Scientist: A tryptophan sits on a loop of this DUF4188 domain-containing protein from Alphaproteobacteria, beside a helix with exposed hydrophobic side chains. That is the site for our 66-residue minibinder.

The target sequence is MQGEVARRVTVNVSAWPDMVMVLLGFRVGALRGLPSFLSIGRGLAAIRRSPPDGLLHSDGGLYAWNHVGIRQYWRDLESLEAFTRSEPHGGWWREFLADRHGNGFWHEAYSARGGMEAIYVDMPEPPGLGAFAPPMAAQGRMLSSRGRLGR

The starting binder is SNLTKISSFKTNEPIDIKLEQKEPGVYILIITDKDTGKKYTFIYKMEHGLMKMYYLEDNGELLQLN

This is the structural model for those sequences.
């Protein structure tokens, strides 16, 4: 074997049995949408400076140059709902519903109540769950999704 | 400018779009409103395997968008 053996790490998520992961995106389709997009971006920057109670981790990427993606991990649904009703989030939503300016928005929410697991192979800085949950070596039954879910 | 990857943005608005690679993993996108001359400058940086998008505020500070 000429290559290095793959380093496999899994994580322990048992501390967050009620965790909710939210994946959301914001897409700008026209010039007139840029001011609204930036207004929301300033709100998201404020969240990073002063994270709401229950926000465990947030990271982001791009689906396209004009389509940002944000992934958030919340301790439970109650903490997420408290945030979504608070300011500045309420203000963003009211402005968006009033006029989309050619922008689009989406989100998907996933509950940990059915179990969550992850595997990272040769990842120097694991994203998502790997950014905040305690790591464990992936070996034996932990090499499969079923094993990591305890099934 | 490298405009071939910006196909999803409407082109019928009076805008100019310029994209430049500043260095490996760093890209600058400038959108100009041709009617007003206003420029929106975005910087995309690959940071630890994730593409981060920044807006250059009028005061010179970077606003992280994701």
């Amino acid at each position: 074997m000429q290559g290095e053996v793959a380093r496999r790490v899994t994580v322990n998520v048992s501390a967050w049995p009620d965790m909710v992961m939210v994946l959301l995106g914001f897409r700008v389709g026209a010039l007139r949408g840029l001011p609204s997009f930036l207004s929301i971006g300033r709100g998201l920057a404020a969240i990073r400076r002063s994270p709401p109670d229950g926000l465990l981790h947030s990271d982001g990427g791009l689906y396209a140059w004009n389509h940002v993606g944000i992934r958030q991990y919340w301790r439970d649904l109650e903490s997420l709902e408290a945030f979504t009703r608070s300011e500045p989030h309420g203000g963003w939503w009211r402005e968006f519903l009033a006029d989309r300016h050619g922008n689009g928005f989406w989100h998907e929410a996933y509950s940990a109540r059915g179990g969550m697991e992850a595997i990272y192979v040769d990842m120097p800085e694991p994203p998502g769950l790997g950014a905040f949950a305690p790591p464990m070596a992936a070996q034996g039954r932990m090499l499969s999704s079923r094993g990591r879910l305890g099934r | 400018s490298n405009l071939t990857k910006i196909s999803s943005f409407k082109t019928n608005e009076p805008i100019d779009i310029k994209l430049e690679q500043k260095e490996p993993g760093v890209y600058i996108l400038i959108i100009t409103d041709k009617d007003t001359g206003k420029k929106y400058t975005f910087i995309y940086k690959m940071e630890h395997g994730l593409m981060k998008m920044y807006y250059l505020e009028d005061n010179g500070e970077l606003l992280q968008l994701n």

How do they meet?

Colleague: The binder's strands cover target L31, L34, F37, L38, L62 and that tryptophan, W65, while its loops reach the edges. All structures and binding outcomes here are computer predictions, not measurements.

Scientist: The first variant has two binder mutations, I to P at position 6 and L to K at position 50. Loop residue I6 has no lasting contact, and strand residue L50 grazes target G60. What happens?

Colleague: Predicted affinity is higher, and this becomes the template. P6 rests against target W65, and K50 lies at the edge of target D59. A rigid ring against tryptophan could help, as could a positive charge near aspartate, but their contributions can't be separated.

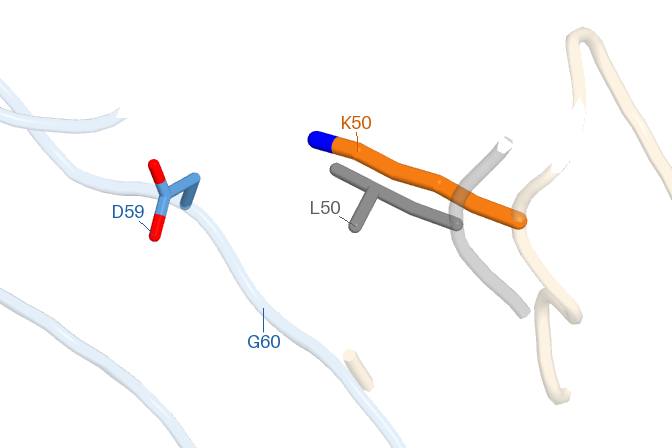
L to K at position 50 near target D59 and G60, with the old side chain gray, the new one orange and target residues blue. Dashes in these pictures mark polar contacts in a single prediction; the text follows the consensus of the predictions, so the two can differ.

Scientist: What about I to L at position 31 with Y to F at position 44? On the binder's strands, I31 touches target L34, while Y44 contacts target L62 and W65 and hydrogen-bonds to the W65 backbone.

Colleague: The prediction is about level, so the template stays. The new leucine meets target W65 instead, and F44 keeps both contacts without the hydrogen bond. That suggests the ring matters more than its hydroxyl.

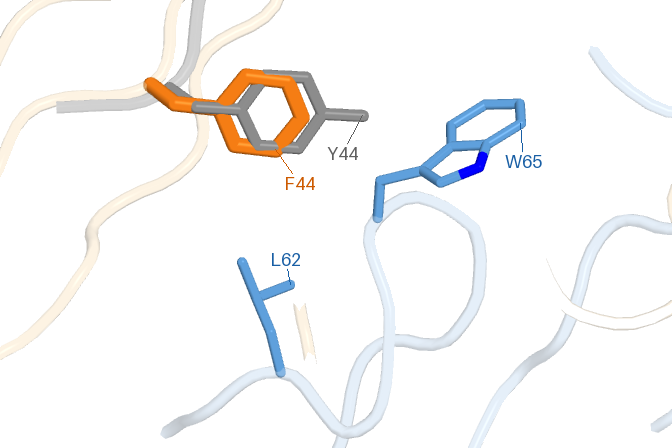
Y to F at position 44, with target L62 and W65.

Scientist: Try N to K at position 66. The binder's last residue lies against target G60 and G61, hydrogen-bonding to the G61 backbone.

Colleague: It comes out far behind in the prediction, and the binder can't be placed reliably. Glycines leave backbone accessible to a short amide, and a long, charged lysine may fit there poorly.

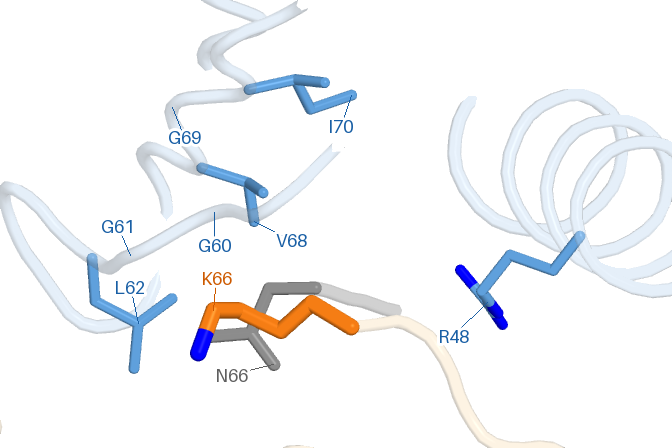
N to K at position 66, with target residues including G60, G61 and L62.

Scientist: And M to K at position 53? That strand methionine lies against target F37 and L62.

Colleague: The calculation strongly disfavors it. K53 keeps target L62 and hydrogen-bonds to the W65 backbone, but loses F37, and binder F42 loses target L38. One hydrogen bond probably can't repay putting a charge in a hydrophobic patch.

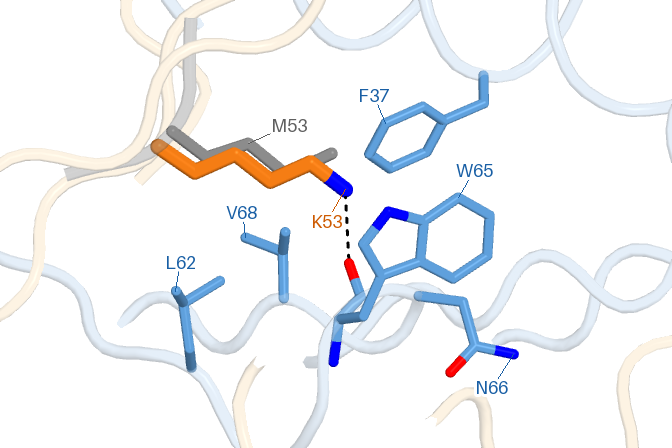
M to K at position 53, with target residues including F37, L62 and W65.

Scientist: How does K to E at position 10 fare? This loop lysine only brushes target G29.

Colleague: Predicted affinity is essentially unchanged, and the lysine stays. E10 forms a salt bridge with target R32 and a backbone hydrogen bond with G29. Water may compete too well at this edge for the charge pair to add much.

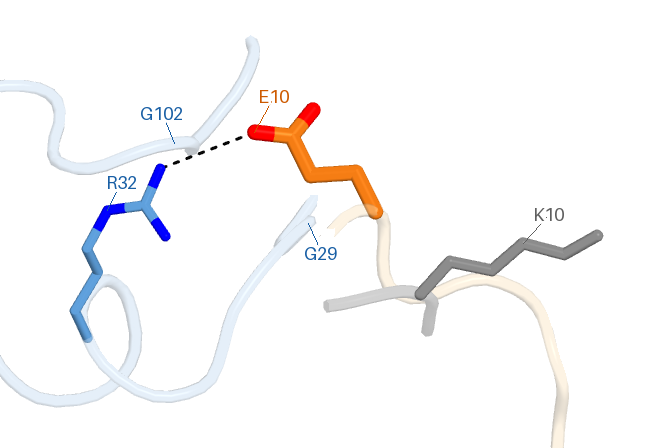
K to E at position 10, with target G29 and R32.

Scientist: Next is F to Y at position 42, where the strand phenylalanine sits against L34 and L38 of the target helix.

Colleague: Predicted affinity is much lower, and no dependable arrangement of the complex emerges. Tyrosine adds only a hydroxyl, but between leucines that group would probably lack both room and a hydrogen-bond partner.

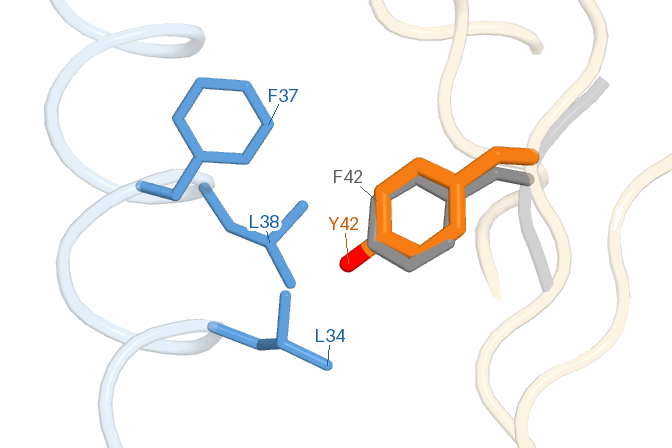
F to Y at position 42, with target L34, F37 and L38.

Scientist: Suppose E to I at position 13 accompanies N to K at position 66. Loop residue E13 touches target A30, L31 and R32, hydrogen-bonding to the backbone of the last two, while binder N66 meets target G60 and G61.

Colleague: The pair falls far behind in the prediction, with the binder's placement uncertain. Isoleucine can't make side-chain hydrogen bonds, but the lysine alone already gives this result, so position 13 can't be judged.

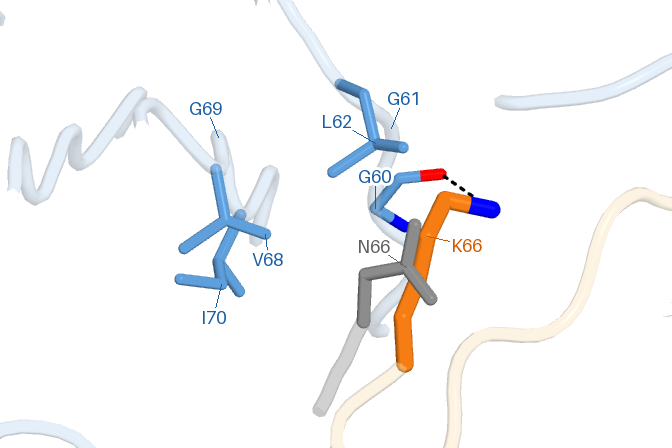
N to K at position 66 in the double variant, with target residues including G60 and G61.

Scientist: Consider F to I at position 9 with Q to I at position 64. Loop residue F9 spans target V28, G29, A30 and W65. Strand residue Q64 leans on target R48 and bonds to it through the binder's backbone.

Colleague: The calculation has no real preference, and neither mutation is kept. I9 retains only target G29 and W65. I64 loses the packing but keeps the hydrogen bond, which needs no particular side chain. One mutation could be masking the other.

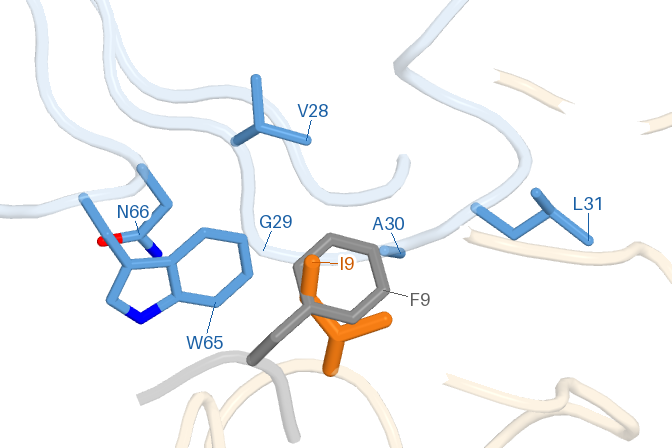
F to I at position 9, with target residues including V28, G29, A30 and W65.

Scientist: What of F to Y at position 9 with I to T at position 15? F9 has those same four partners, and I15, on the first strand, touches target L31.

Colleague: Again the prediction is roughly even, leaving the template as it is. T15 still reaches target L31, but Y9 has no persistent contact and binder E13 loses its hold on L31. The contacts don't explain why this costs so little.

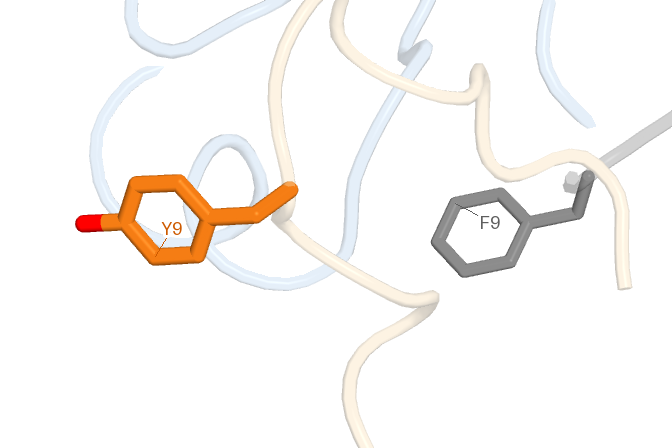
F to Y at position 9, with the old binder overlaid on the new pose and no target residue near enough to draw.

Scientist: Take L to H at position 3 with Y to F at position 55. Loop residue L3 touches target L62, and strand residue Y55 touches target L38.

Colleague: Predicted affinity holds about steady, and neither is adopted. H3 loses the contact, while F55 stays against target L38. The ring seems sufficient at 55, and the contact at 3 may be minor.

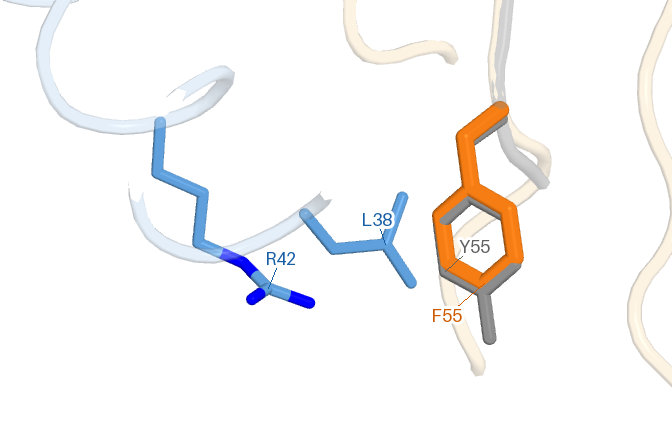
Y to F at position 55, with target L38 and R42.

Scientist: How about K to D at position 5 with L to A at position 63? Loop residue K5 skims target W65, and L63, on the last strand, covers target G41 and R42.

Colleague: This variant is disfavored by the calculation. D5 still skims target W65, but A63 loses both partners and binder P6 leaves W65. Alanine is plausibly too short to fill the hollow over the helix glycine, though the charge reversal may contribute.

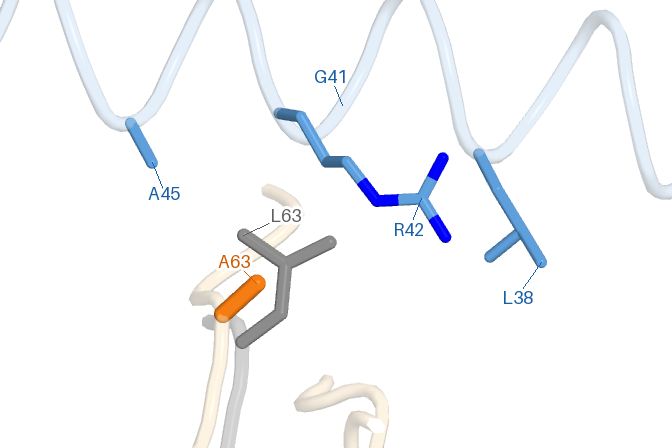
L to A at position 63, with target L38, G41, R42 and A45.

Scientist: And Q to H at position 64? The glutamine has its packing and backbone hydrogen bond with target R48.

Colleague: It comes out ahead in the prediction and becomes the template. H64 keeps the hydrogen bond but not the packing. Elsewhere, binder K10 gains a backbone bond to target G29, and binder L65 loses target F37. These shifts don't clearly account for the gain.

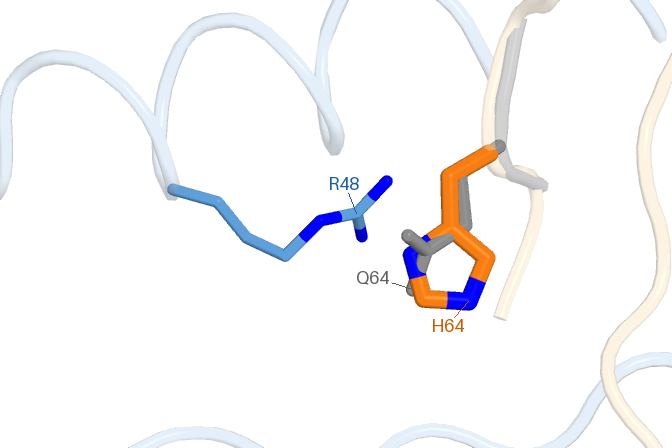
Q to H at position 64, with target R48.

Scientist: What does I to T at position 30 do? This strand residue has no regular contact with the target.

Colleague: Predicted affinity is lower. T30 makes no contact either, and binder F9 loses target L31. The effect may be indirect, with a polar side chain weakening the binder's own packing.

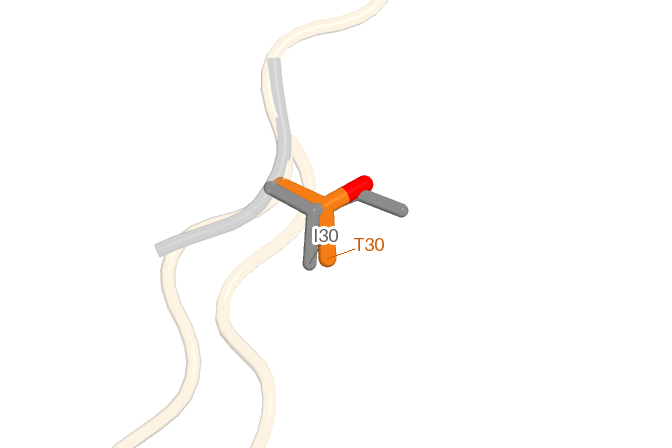
I to T at position 30, with no target residue near enough to draw.

Scientist: Then I to V at position 15, where the isoleucine touches target L31?

Colleague: The prediction hardly moves, so isoleucine stays. V15 still reaches target L31, as threonine did, suggesting that a smaller branched side chain is enough.

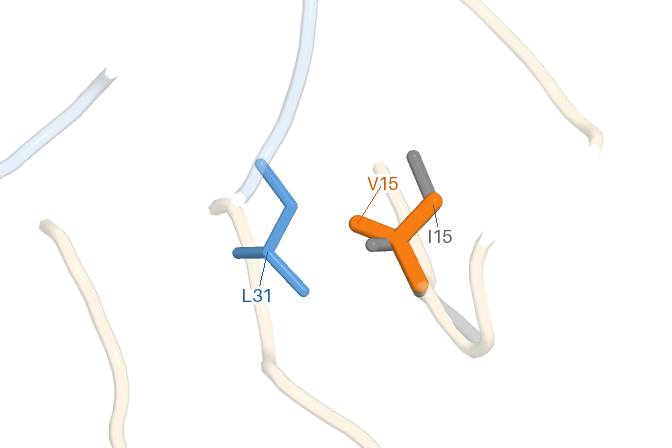
I to V at position 15, with target L31.

Scientist: Try N to Y at position 66. In this template, the asparagine nestles against target G60 and G61, with a backbone-to-backbone hydrogen bond to G60.

Colleague: It is heavily disfavored by the calculation. Y66 leaves those glycines for target F37, I40, G41, L44, V68 and I70, and hydrogen-bonds to the F37 and G41 backbone. Meanwhile binder L63 loses target G41, and E13 loses its bond to target R32. Like lysine, tyrosine may be too large for the original spot, and its new contacts don't compensate.

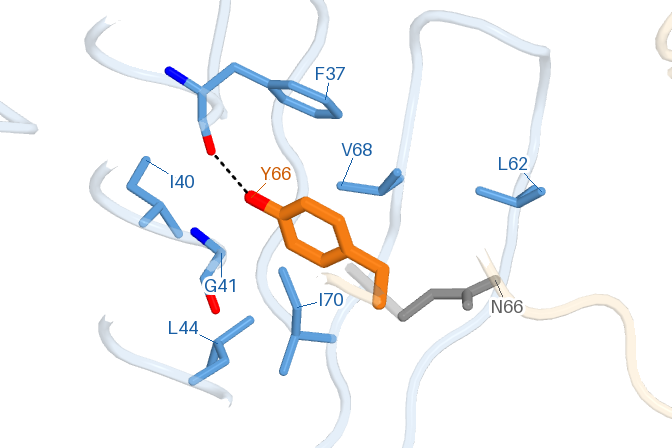
N to Y at position 66, with target residues including F37, I40, G41, L44, V68 and I70.

Scientist: What about D to E at position 33? That strand aspartate lies against target L31.

Colleague: Predicted affinity is far lower. E33 still touches target L31, but binder E13 loses its hydrogen bond to the target R32 backbone. The extra carbon might crowd this corner, although the contacts hardly explain so large a drop.

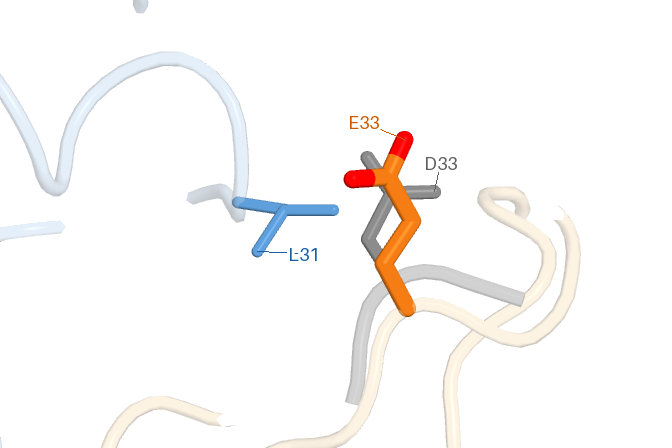
D to E at position 33, with target L31.

Scientist: Now K to R at position 50 with L to Y at position 63. K50 just reaches target D59 and G60, and L63 covers target G41 and R42.

Colleague: The variant comes out a long way behind in the prediction. R50 only brushes target D59, E125 and P127, while Y63 keeps R42 but loses G41. As with alanine, leucine's fit over the glycine is gone, a plausible cause, though the arginine may share responsibility.

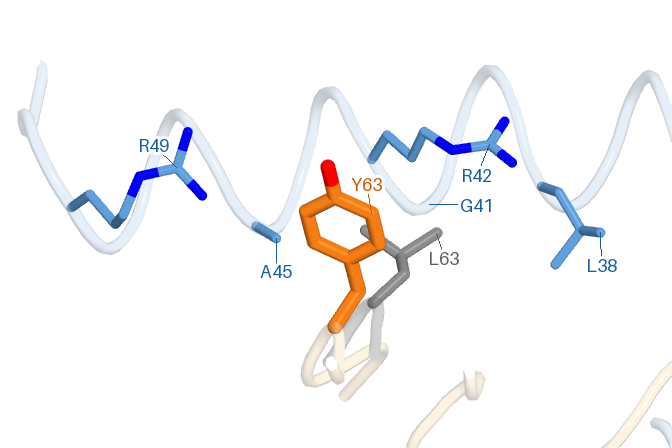
L to Y at position 63, with target residues including G41, R42 and A45.

Scientist: And F to I at position 9 by itself? Here F9 contacts target V28, G29, A30, L31 and W65.

Colleague: Predicted affinity is lower. I9 merely grazes target A30, and binder K10 and E13 lose hydrogen bonds to target G29 and R32. The ring may steady this loop in the present template, but the earlier paired mutations at 9 came out level, so the need seems to depend on context.

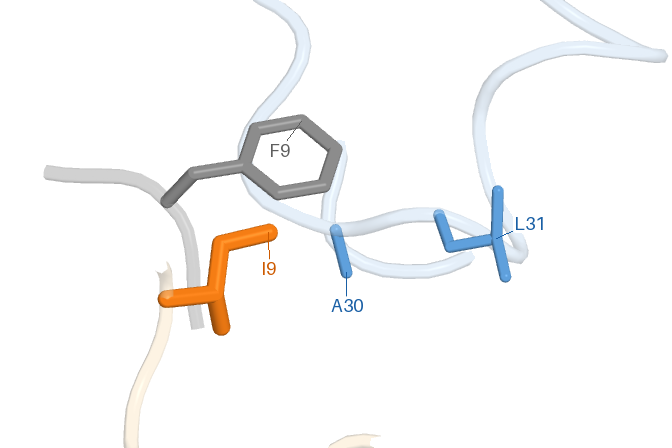
F to I at position 9, with the old binder overlaid on the new pose beside target A30 and L31.

Scientist: Which design is best overall?

Colleague: The template carrying P6, K50 and H64. Its predicted affinity is far higher than the starting binder's, and its interface is modelled with confidence.

Its sequence is SNLTKPSSFKTNEPIDIKLEQKEPGVYILIITDKDTGKKYTFIYKMEHGKMKMYYLEDNGELLHLN

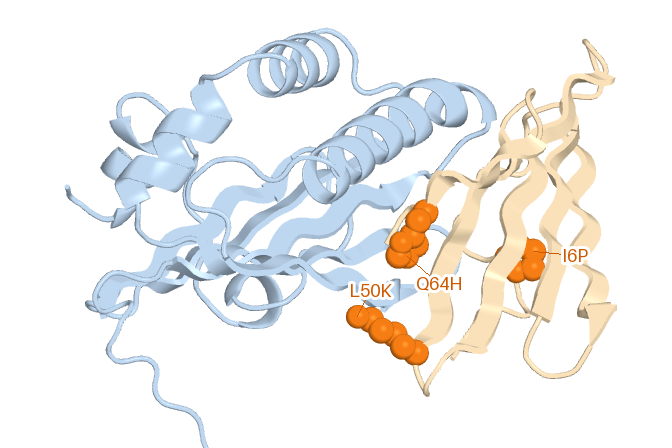
The whole final complex, with the target pale blue, the binder pale orange and side chains that differ from the start as orange spheres.

Scientist: So what does this target want from a binder?

Colleague: The predictions favor a nonpolar center, with binder F42 against target L34 and L38, and M53 against target F37 and L62. Rings at binder 44 and 55 seem not to need their hydroxyls. Around that center, they favor leucine at 63 over target G41, compact asparagine at 66 beside target G60 and G61, short aspartate at 33 against target L31, and histidine at 64 by target R48. Proline at 6 and lysine at 50 are favored as a pair. Phenylalanine at 9 and isoleucine at 30 are worth keeping, while 10 and 15 allow some variation.

The calculations argue against a hydroxyl at 42, a positive charge at 53, a longer acid at 33 and large side chains at 66. At this site, fit appears to count for more than added contacts.